# A minibinder against a DUF192 domain

The surface covered by this minibinder was a patch of strands and adjoining loops on a DUF192 domain-containing protein from unclassified Acidobacteriota. It mixed aromatic and aliphatic side chains with charged ones, and ran out to the target's C-terminal end. All structures and binding outcomes here were computed, and none came from an assay.

Target sequence: MKRLLMIPILMLFCFPSMAKETARYGSVILPDETILTMELATTQEQWIRGLMYRHSLAPNTGMLFVYDHPAPYAFWMKDCFIHLDIIWLSEDKKIVYYVENVPPCDQPDCPSYGSMNMAKYVVEANPGTVKKHKLKLGDKIEIRIFGK

Starting binder: MDLERLDEEDGVVRFRAEDADGSEEDVAEVIKEALEDVGYDGDVSNAFQDSDGRYVALVLVPDRNLLVVVEYDEDEDELEAEIYDESDEEELE

Co-folded model of the target and the binder:
Amino acid sequence: MKRLLMIPILMLFCFPSMAKETARYGSVILPDETILTMELATTQEQWIRGLMYRHSLAPNTGMLFVYDHPAPYAFWMKDCFIHLDIIWLSEDKKIVYYVENVPPCDQPDCPSYGSMNMAKYVVEANPGTVKKHKLKLGDKIEIRIFGK
Amino acid sequence: MDLERLDEEDGVVRFRAEDADGSEEDVAEVIKEALEDVGYDGDVSNAFQDSDGRYVALVLVPDRNLLVVVEYDEDEDELEAEIYDESDEEELE
């Protein structure tokens, strides 16, 4: 005797979601007071895309990833066309890890970069940023936001 | 081109320029005129394009940092500009 399991189709009325306007730009201020201008990545789609397909970053620019909670976030360079410095920041905005001059990757299985350290923010910047500004583990980074 | 100030809301001042062709020359002119409207007279040479193709320039003024963002509306042949003040990241919430 076969029982036909009828899963009720719940006709959910999809109200248009009230999208929160989030800031699109920010800056990070390095210990030497250098200001980097940042595109913000604050949504899952933005976190996945990152700086994919970019052919250059202007001097003193980059991307700041802002996550909802601390975790050991891993990064890769799939579909990136430029080298990057990648800098992981704790919830209190201290450098907990970094990798310099990470090469782009156009292969199916790109290496991952990251640390078991908990991070809430990640900075992607032009290669040589860590060296030029003498960044070290434990350095405090200030973060500012432009607009909403 | 003629730059029209639209409004100011939540620390963002908005402008529009009609009959613009989206060239770098038009974008630079809009940035300069928008800054002059808010009382700053300076040239900006380091505009960059973001992931969405908007032109972005950081402007260091004596008392604060400003960000000018310019978007080309090719359907209307218009440039739209916004000037932002900086704030603490805690306002992301």
């Amino acid at each position: 005797m076969k029982r036909l399991l009828m899963i009720p189709i719940l006709m959910l009325f999809c109200f248009p979601s009230m999208a929160k306007e989030t800031a699109r730009y920010g800056s990070v201020i390095l210990p030497d007071e250098t200001i980097l201008t940042m595109e913000l990545a604050t949504t899952q789609e933005q976190w996945i895309r990152g700086l994919m397909y970019r052919h250059s970053l202007a001097p003193n620019t980059g991307m700041l990833f802002v996550y909802d909670h601390p975790a050991p976030y891993a990064f890769w360079m799939k579909d990136c066309f430029i080298h990057l410095d990648i800098i992981w920041l704790s919830e209190d905005k201290k450098i907990v890890y970094y990798v310099e001059n990470v090469p782009p990757c156009d292969q199916p299985d790109c290496p991952s970069y990251g640390s078991m350290n908990m991070a809430k923010y990640v900075v992607e910047a032009n290669p040589g940023t860590v060296k030029k500004h003498k960044l070290k583990l434990g350095d405090k980074i200030e973060i500012r936001i432009f607009g909403k | 081109m003629d730059l029209e100030r639209l409004d100011e809301e939540d620390g963002v001042v908005r402008f529009r320029a009609e009959d613009a062709d989206g060239s770098e020359e038009d974008v630079a002119e809009v940035i300069k005129e928008a800054l002059e409207d808010v009382g700053y007279d300076g040239d900006v040479s380091n505009a960059f394009q973001d992931s969405d193709g908007r032109y972005v320039a950081l402007v260091l003024v004596p008392d604060r940092n400003l960000l000018v963002v310019v978007e080309y509306d090719e359907d209307e042949d218009e440039l739209e500009a916004e000037i932002y003040d900086e704030s603490d990241e805690e306002e992301l919430e």

At the start, the binder's sheet lay against target Y25, T37 and F146, and its C-terminal tail followed target residues 143 to 147. Each mutant was made from the best design so far and compared with it. Every swap was in the binder.

## The second strand and the start of the tail

The first mutant combined F to N at position 48 with S to N at position 51, and predicted binding was reduced. F48 had rested against target T37, A58 and T61, whereas the smaller, polar N reached only A58. N51 found target R49 and G50 but lacked the side-chain hydrogen bond that S had made to target E39. Either loss could have mattered, and the starting design stayed.

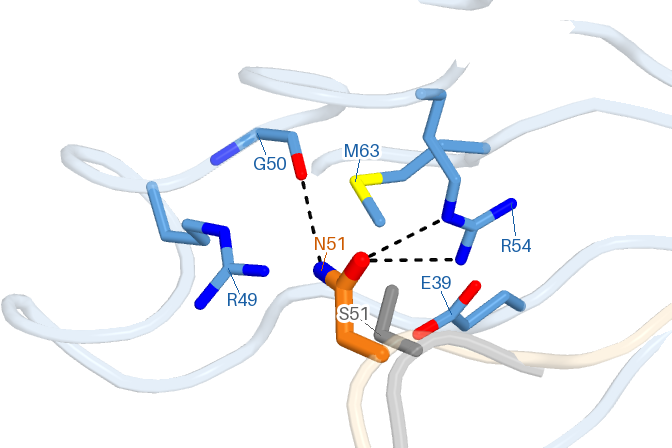
S to N at position 51 near target E39, R49, G50, R54 and M63, with the old side chain gray, the new one orange and target residues blue. Only one of the repeated predictions is pictured each time, with dashes for its possible hydrogen bonds; a bond that most other predictions lack is treated as absent in the text.

With E to I at position 86 and S to D at position 87, the modelled interaction got weaker. E86 had touched target F146, and S87 had hydrogen-bonded to the backbone of target I145. The mutant could not be placed reliably, so a disturbed pairing of tail and target was only a possible explanation.

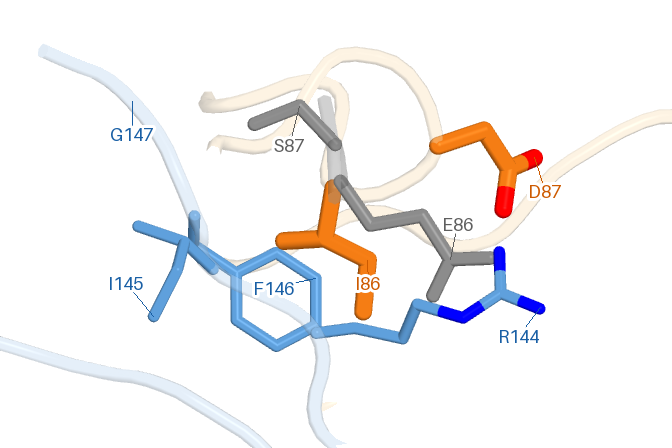
The swaps to I86 and D87 beside target R144 to G147, with the mutant laid onto the earlier design's pose.

V to A at position 12 and L to I at position 60 left predicted binding essentially unchanged. Position 12 had no lasting contact in either form. I60 settled against target I35, which L had only grazed, but this brought no clear advantage and the pair was not kept.

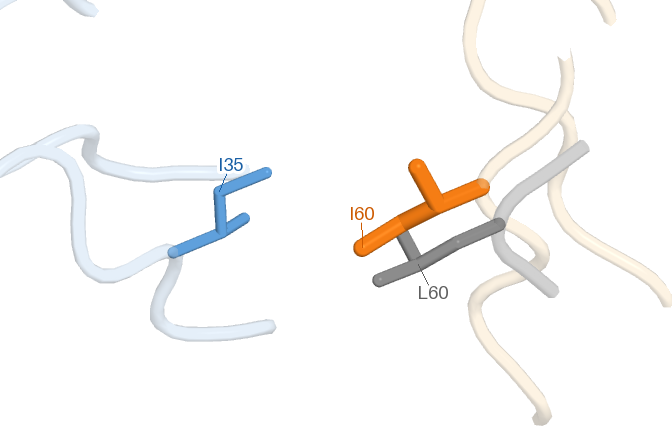
L to I at position 60 beside target I35.

Swapping D to I at position 50 and D to G at position 85 was predicted to be very harmful, and no dependable complex emerged. Although D50 had sat near the like-charged target E39, it had also hydrogen-bonded to target Y25, which an I side chain cannot do. D85 had paired its backbone with target G147, and the flexibility of G may have loosened that strand.

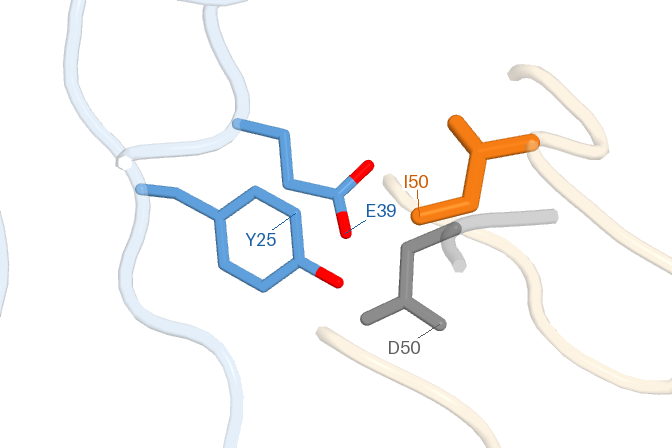
D to I at position 50 beside target Y25 and E39.

The mutant with V to A at position 30 and F to W at position 48 improved predicted binding and became the best design so far. Position 30, in a helix, stayed clear of the target. W48 met the same target residues as F had (T37, A58 and T61), and its broader ring plausibly covered them better, though the swap was not tested alone. The binder also shifted, gaining a salt bridge from its D52 to target R49 and losing one from its D88 to target R144.

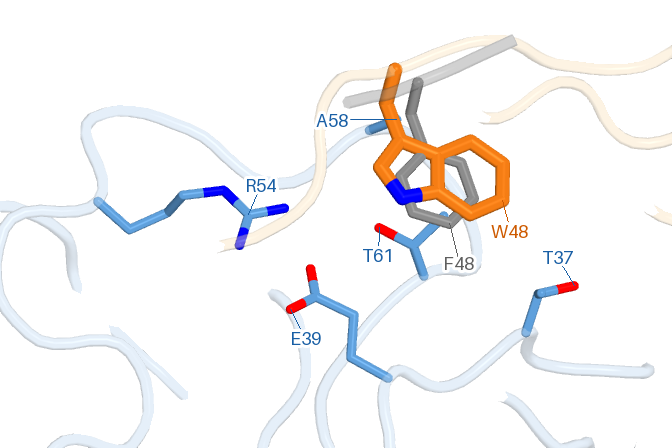
F to W at position 48 among target T37, E39, R54, A58 and T61.

## The sheet face and the adjoining loops

E to I at position 71, together with E to L at position 86, greatly reduced predicted binding. E71 had made no stable contact, while E86 had lain against target F146. A nonpolar neighbour might seem to suit that ring, but the mutant had no trustworthy placement, and the cause remained open.

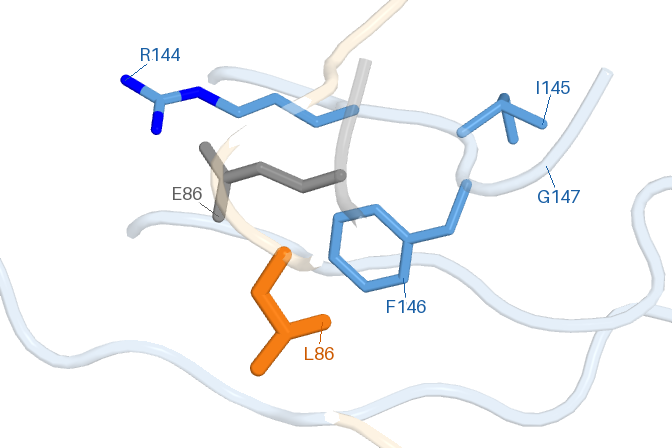
E to L at position 86 near target R144 to G147.

When S to G at position 51 was paired with L to F at position 92, the modelled interaction got weaker. F92 kept target V66 and I145 and added L40. G51 retained a backbone hydrogen bond to target E39 but had no hydroxyl for the side-chain bonds to target E39 and R54. The salt bridge from binder D52 also disappeared, so the loop's polar losses may have outweighed the added packing.

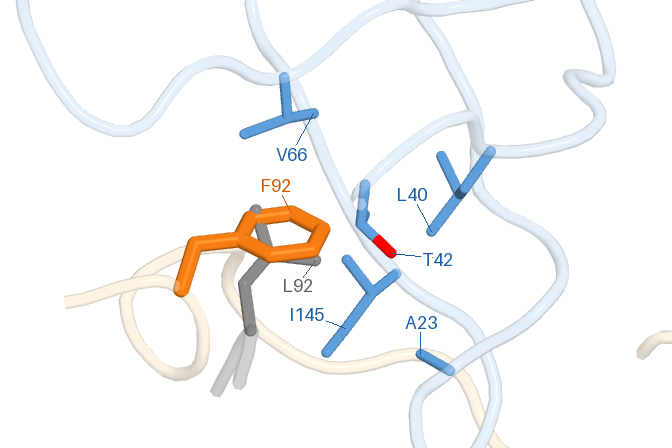
L to F at position 92 among target A23, L40, T42, V66 and I145.

Predicted binding fell steeply with Y to L at position 84 and E to F at position 86. Both positions still touched target F146, but L84 lacked the contact Y had made with target G147, and binder L92 left target V66 as the binder moved. These modest differences did not readily explain so large a drop.

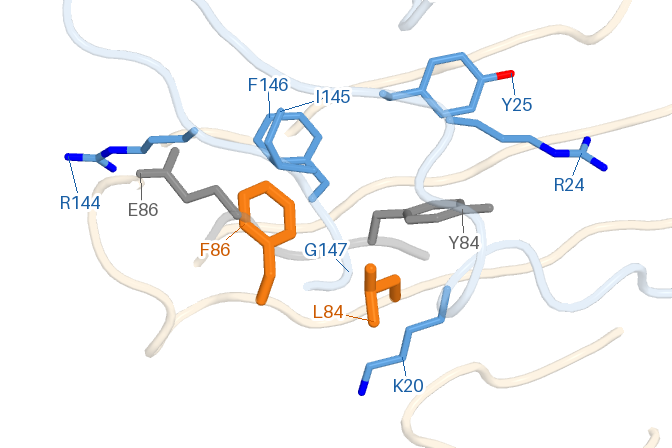
The swaps to L84 and F86 near target K20, R24, Y25 and R144 to G147.

E to P at position 86 and E to W at position 89 were predicted to be harmless, though no better, and were not retained. P86 gave up target F146 and merely brushed S27. Where E89 had touched target R144, W spread across target Y25 to S27 and R144 to F146. Meanwhile binder L67 lost target F146 and binder L92 lost target V66, so gains and losses may have cancelled.

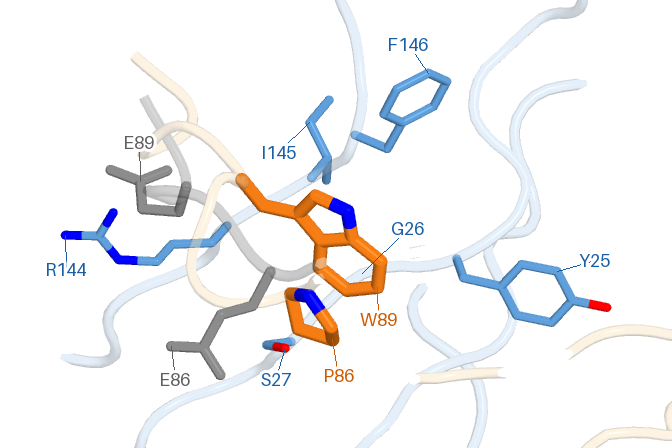
The swaps to P86 and W89 by target Y25 to S27 and R144 to F146, with the old binder laid onto the new pose.

A mutant carrying E to D at position 24 and L to M at position 67 showed reduced predicted binding. Position 24 lay outside the interface. M67 kept the contacts with target Y25 and F146 and added T37, but binder N46 lost its hydrogen bond to target P59 and binder D52 lost its salt bridge. The longer, more flexible side chain may have unsettled the fit.

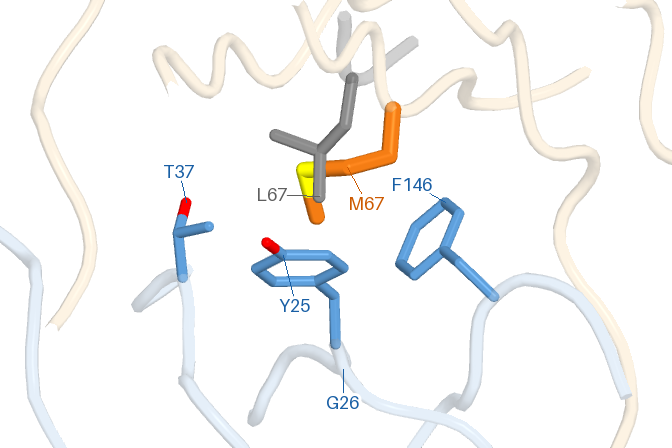
L to M at position 67 among target Y25, G26, T37 and F146.

Y to L at position 84, this time with E to P at position 91, made the modelled interaction stronger, and both swaps were carried forward. L84 exchanged target G147 for Y25 while keeping F146. E91 had lacked a regular partner, but P lay against the nonpolar target V66 and I145, and its ring may have stiffened the tail. Because L84 had also appeared in a much weaker mutant, the accompanying swap evidently mattered.

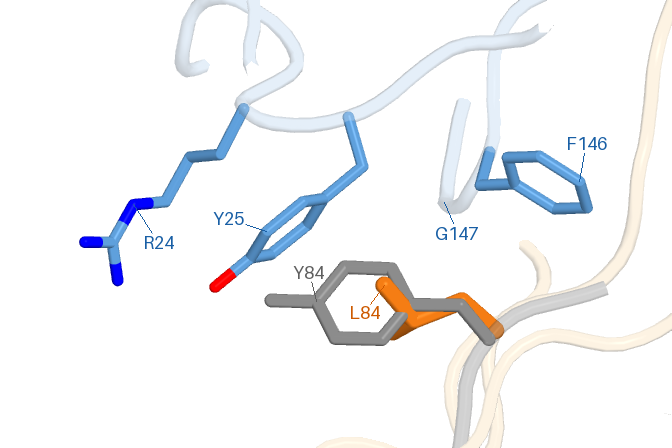
Y to L at position 84 near target R24, Y25, F146 and G147.

Q to E at position 49 with the reversal L to Y at position 84 was predicted to be strongly harmful. E49 kept the backbone hydrogen bond to target R54, and Y84 regained target G147 without losing Y25 or F146. Binder W48 slipped off target E39, but the contacts offered little explanation, and the new charge could not be separated from the restored ring.

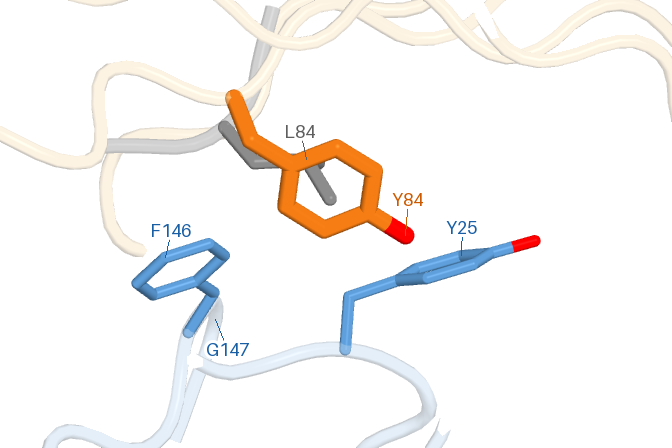
L to Y at position 84 beside target Y25, F146 and G147.

The modelled interaction got much weaker with L to A at position 66 and L to I at position 67. Position 66 only skimmed target F146 in either form, and I67 still met target Y25 and F146. Binder Q49 lost its backbone bond to target R54. With so little change at the interface, one possibility was that the smaller A or the β-branched I disturbed the binder's own sheet.

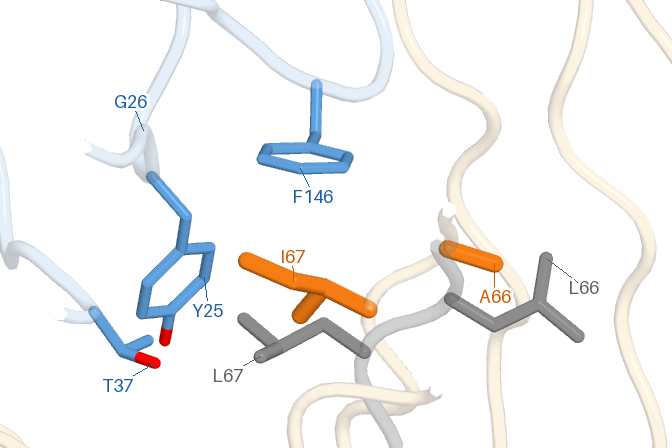
The swaps to A66 and I67 near target Y25, G26, T37 and F146.

## The tail and the target's terminal strand

E to Q at position 89 and E to R at position 90 improved predicted binding, giving a new best design so far. E89 had simply touched target I145, whereas Q hydrogen-bonded to target S27, bonded through its backbone to R144 and lay along R144 to F146. Position 90 traded a salt bridge with target K93 for one with E21, paired backbones with I145 and bonded to the backbone of K148. Shedding negative charge apparently let the tail settle more closely along the target's strand, though neither swap could take sole credit.

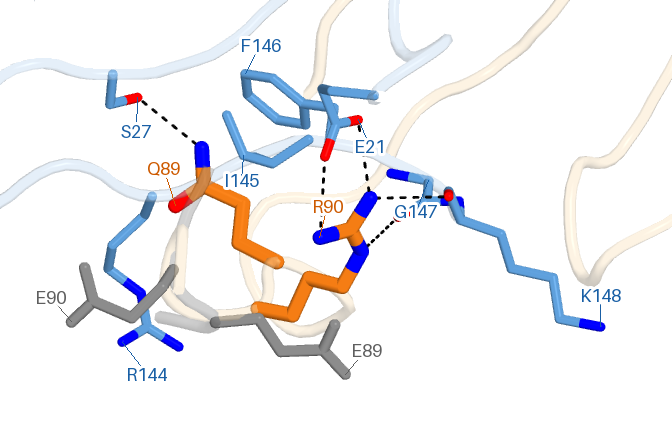
The swaps to Q89 and R90 by target E21, S27 and R144 to K148, with the old binder laid onto the new pose.

Predicted binding was about the same after L to K at position 60 and E to D at position 93, and neither was adopted. Position 60 was now off the target, and the terminal residue made only glancing contact, with target Y121 before and also K93 afterwards. Binder R90 lost its salt bridge to target E21, suggesting that this bridge was dispensable.

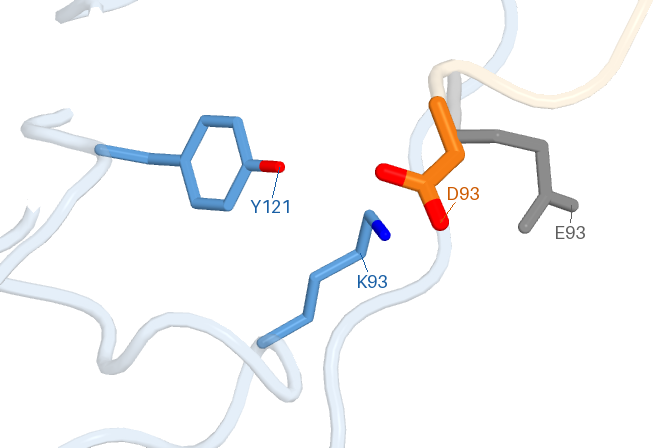
E to D at position 93 near target K93 and Y121.

With E to T at position 18 and Q to L at position 89, predicted binding was sharply reduced. Position 18 stayed away from the target. L89 still lay along target R144 to F146, but the hydrogen bonds to target S27 and R144 were gone, and binder P91 left R144. The amide of Q probably helped hold this arrangement, although an effect of T18 on the fold could not be excluded.

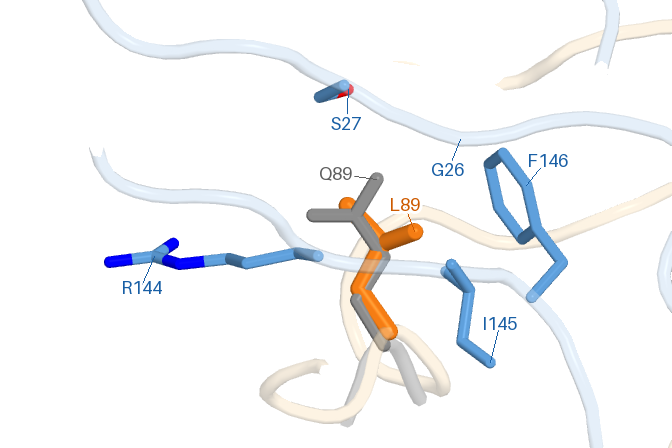
Q to L at position 89 near target G26, S27 and R144 to F146.

## The whole interface

The best design overall carried A30, W48, L84, Q89, R90 and P91. Its predicted binding was much improved over the start, and its interface was modelled with confidence.

Final binder: MDLERLDEEDGVVRFRAEDADGSEEDVAEAIKEALEDVGYDGDVSNAWQDSDGRYVALVLVPDRNLLVVVEYDEDEDELEAEILDESDQRPLE

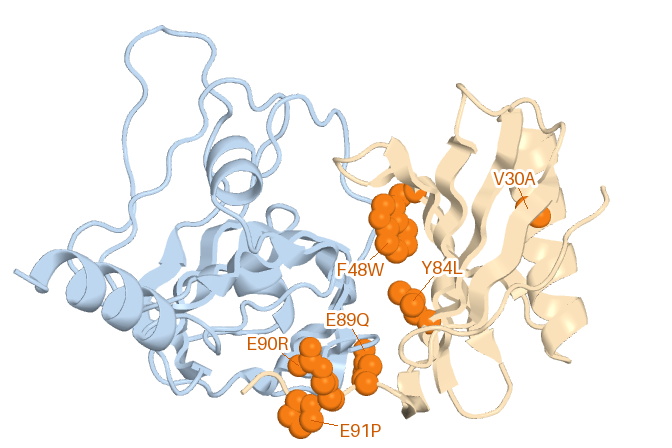
The final complex, with the target pale blue, the binder pale orange and side chains that differ from the start as orange spheres.

The predictions favored a large aromatic at binder position 48, over target T37, A58 and T61, followed by small polar residues: D50 bonding to target Y25, and S51 to target E39 and R54. Target Y25 and F146 were covered by aliphatic binder residues, with L at 67 and 84 on both rings and V at 56 and 69 on Y25. In the tail, the favored combination was a hydrogen-bonding Q89, R90 paired with the target's backbone, a rigid P91, and L92 against target V66, I143 and I145.

Since swaps came in pairs, the cautions were tentative. The predictions argued against shrinking position 48, stripping the polar groups from 50 and 51, altering the leucines at 66 and 67, placing I, L or F at 86, or exchanging Q89 for L. Extra nonpolar contact alone did not reliably improve predicted binding, particularly when hydrogen bonds were lost along the way.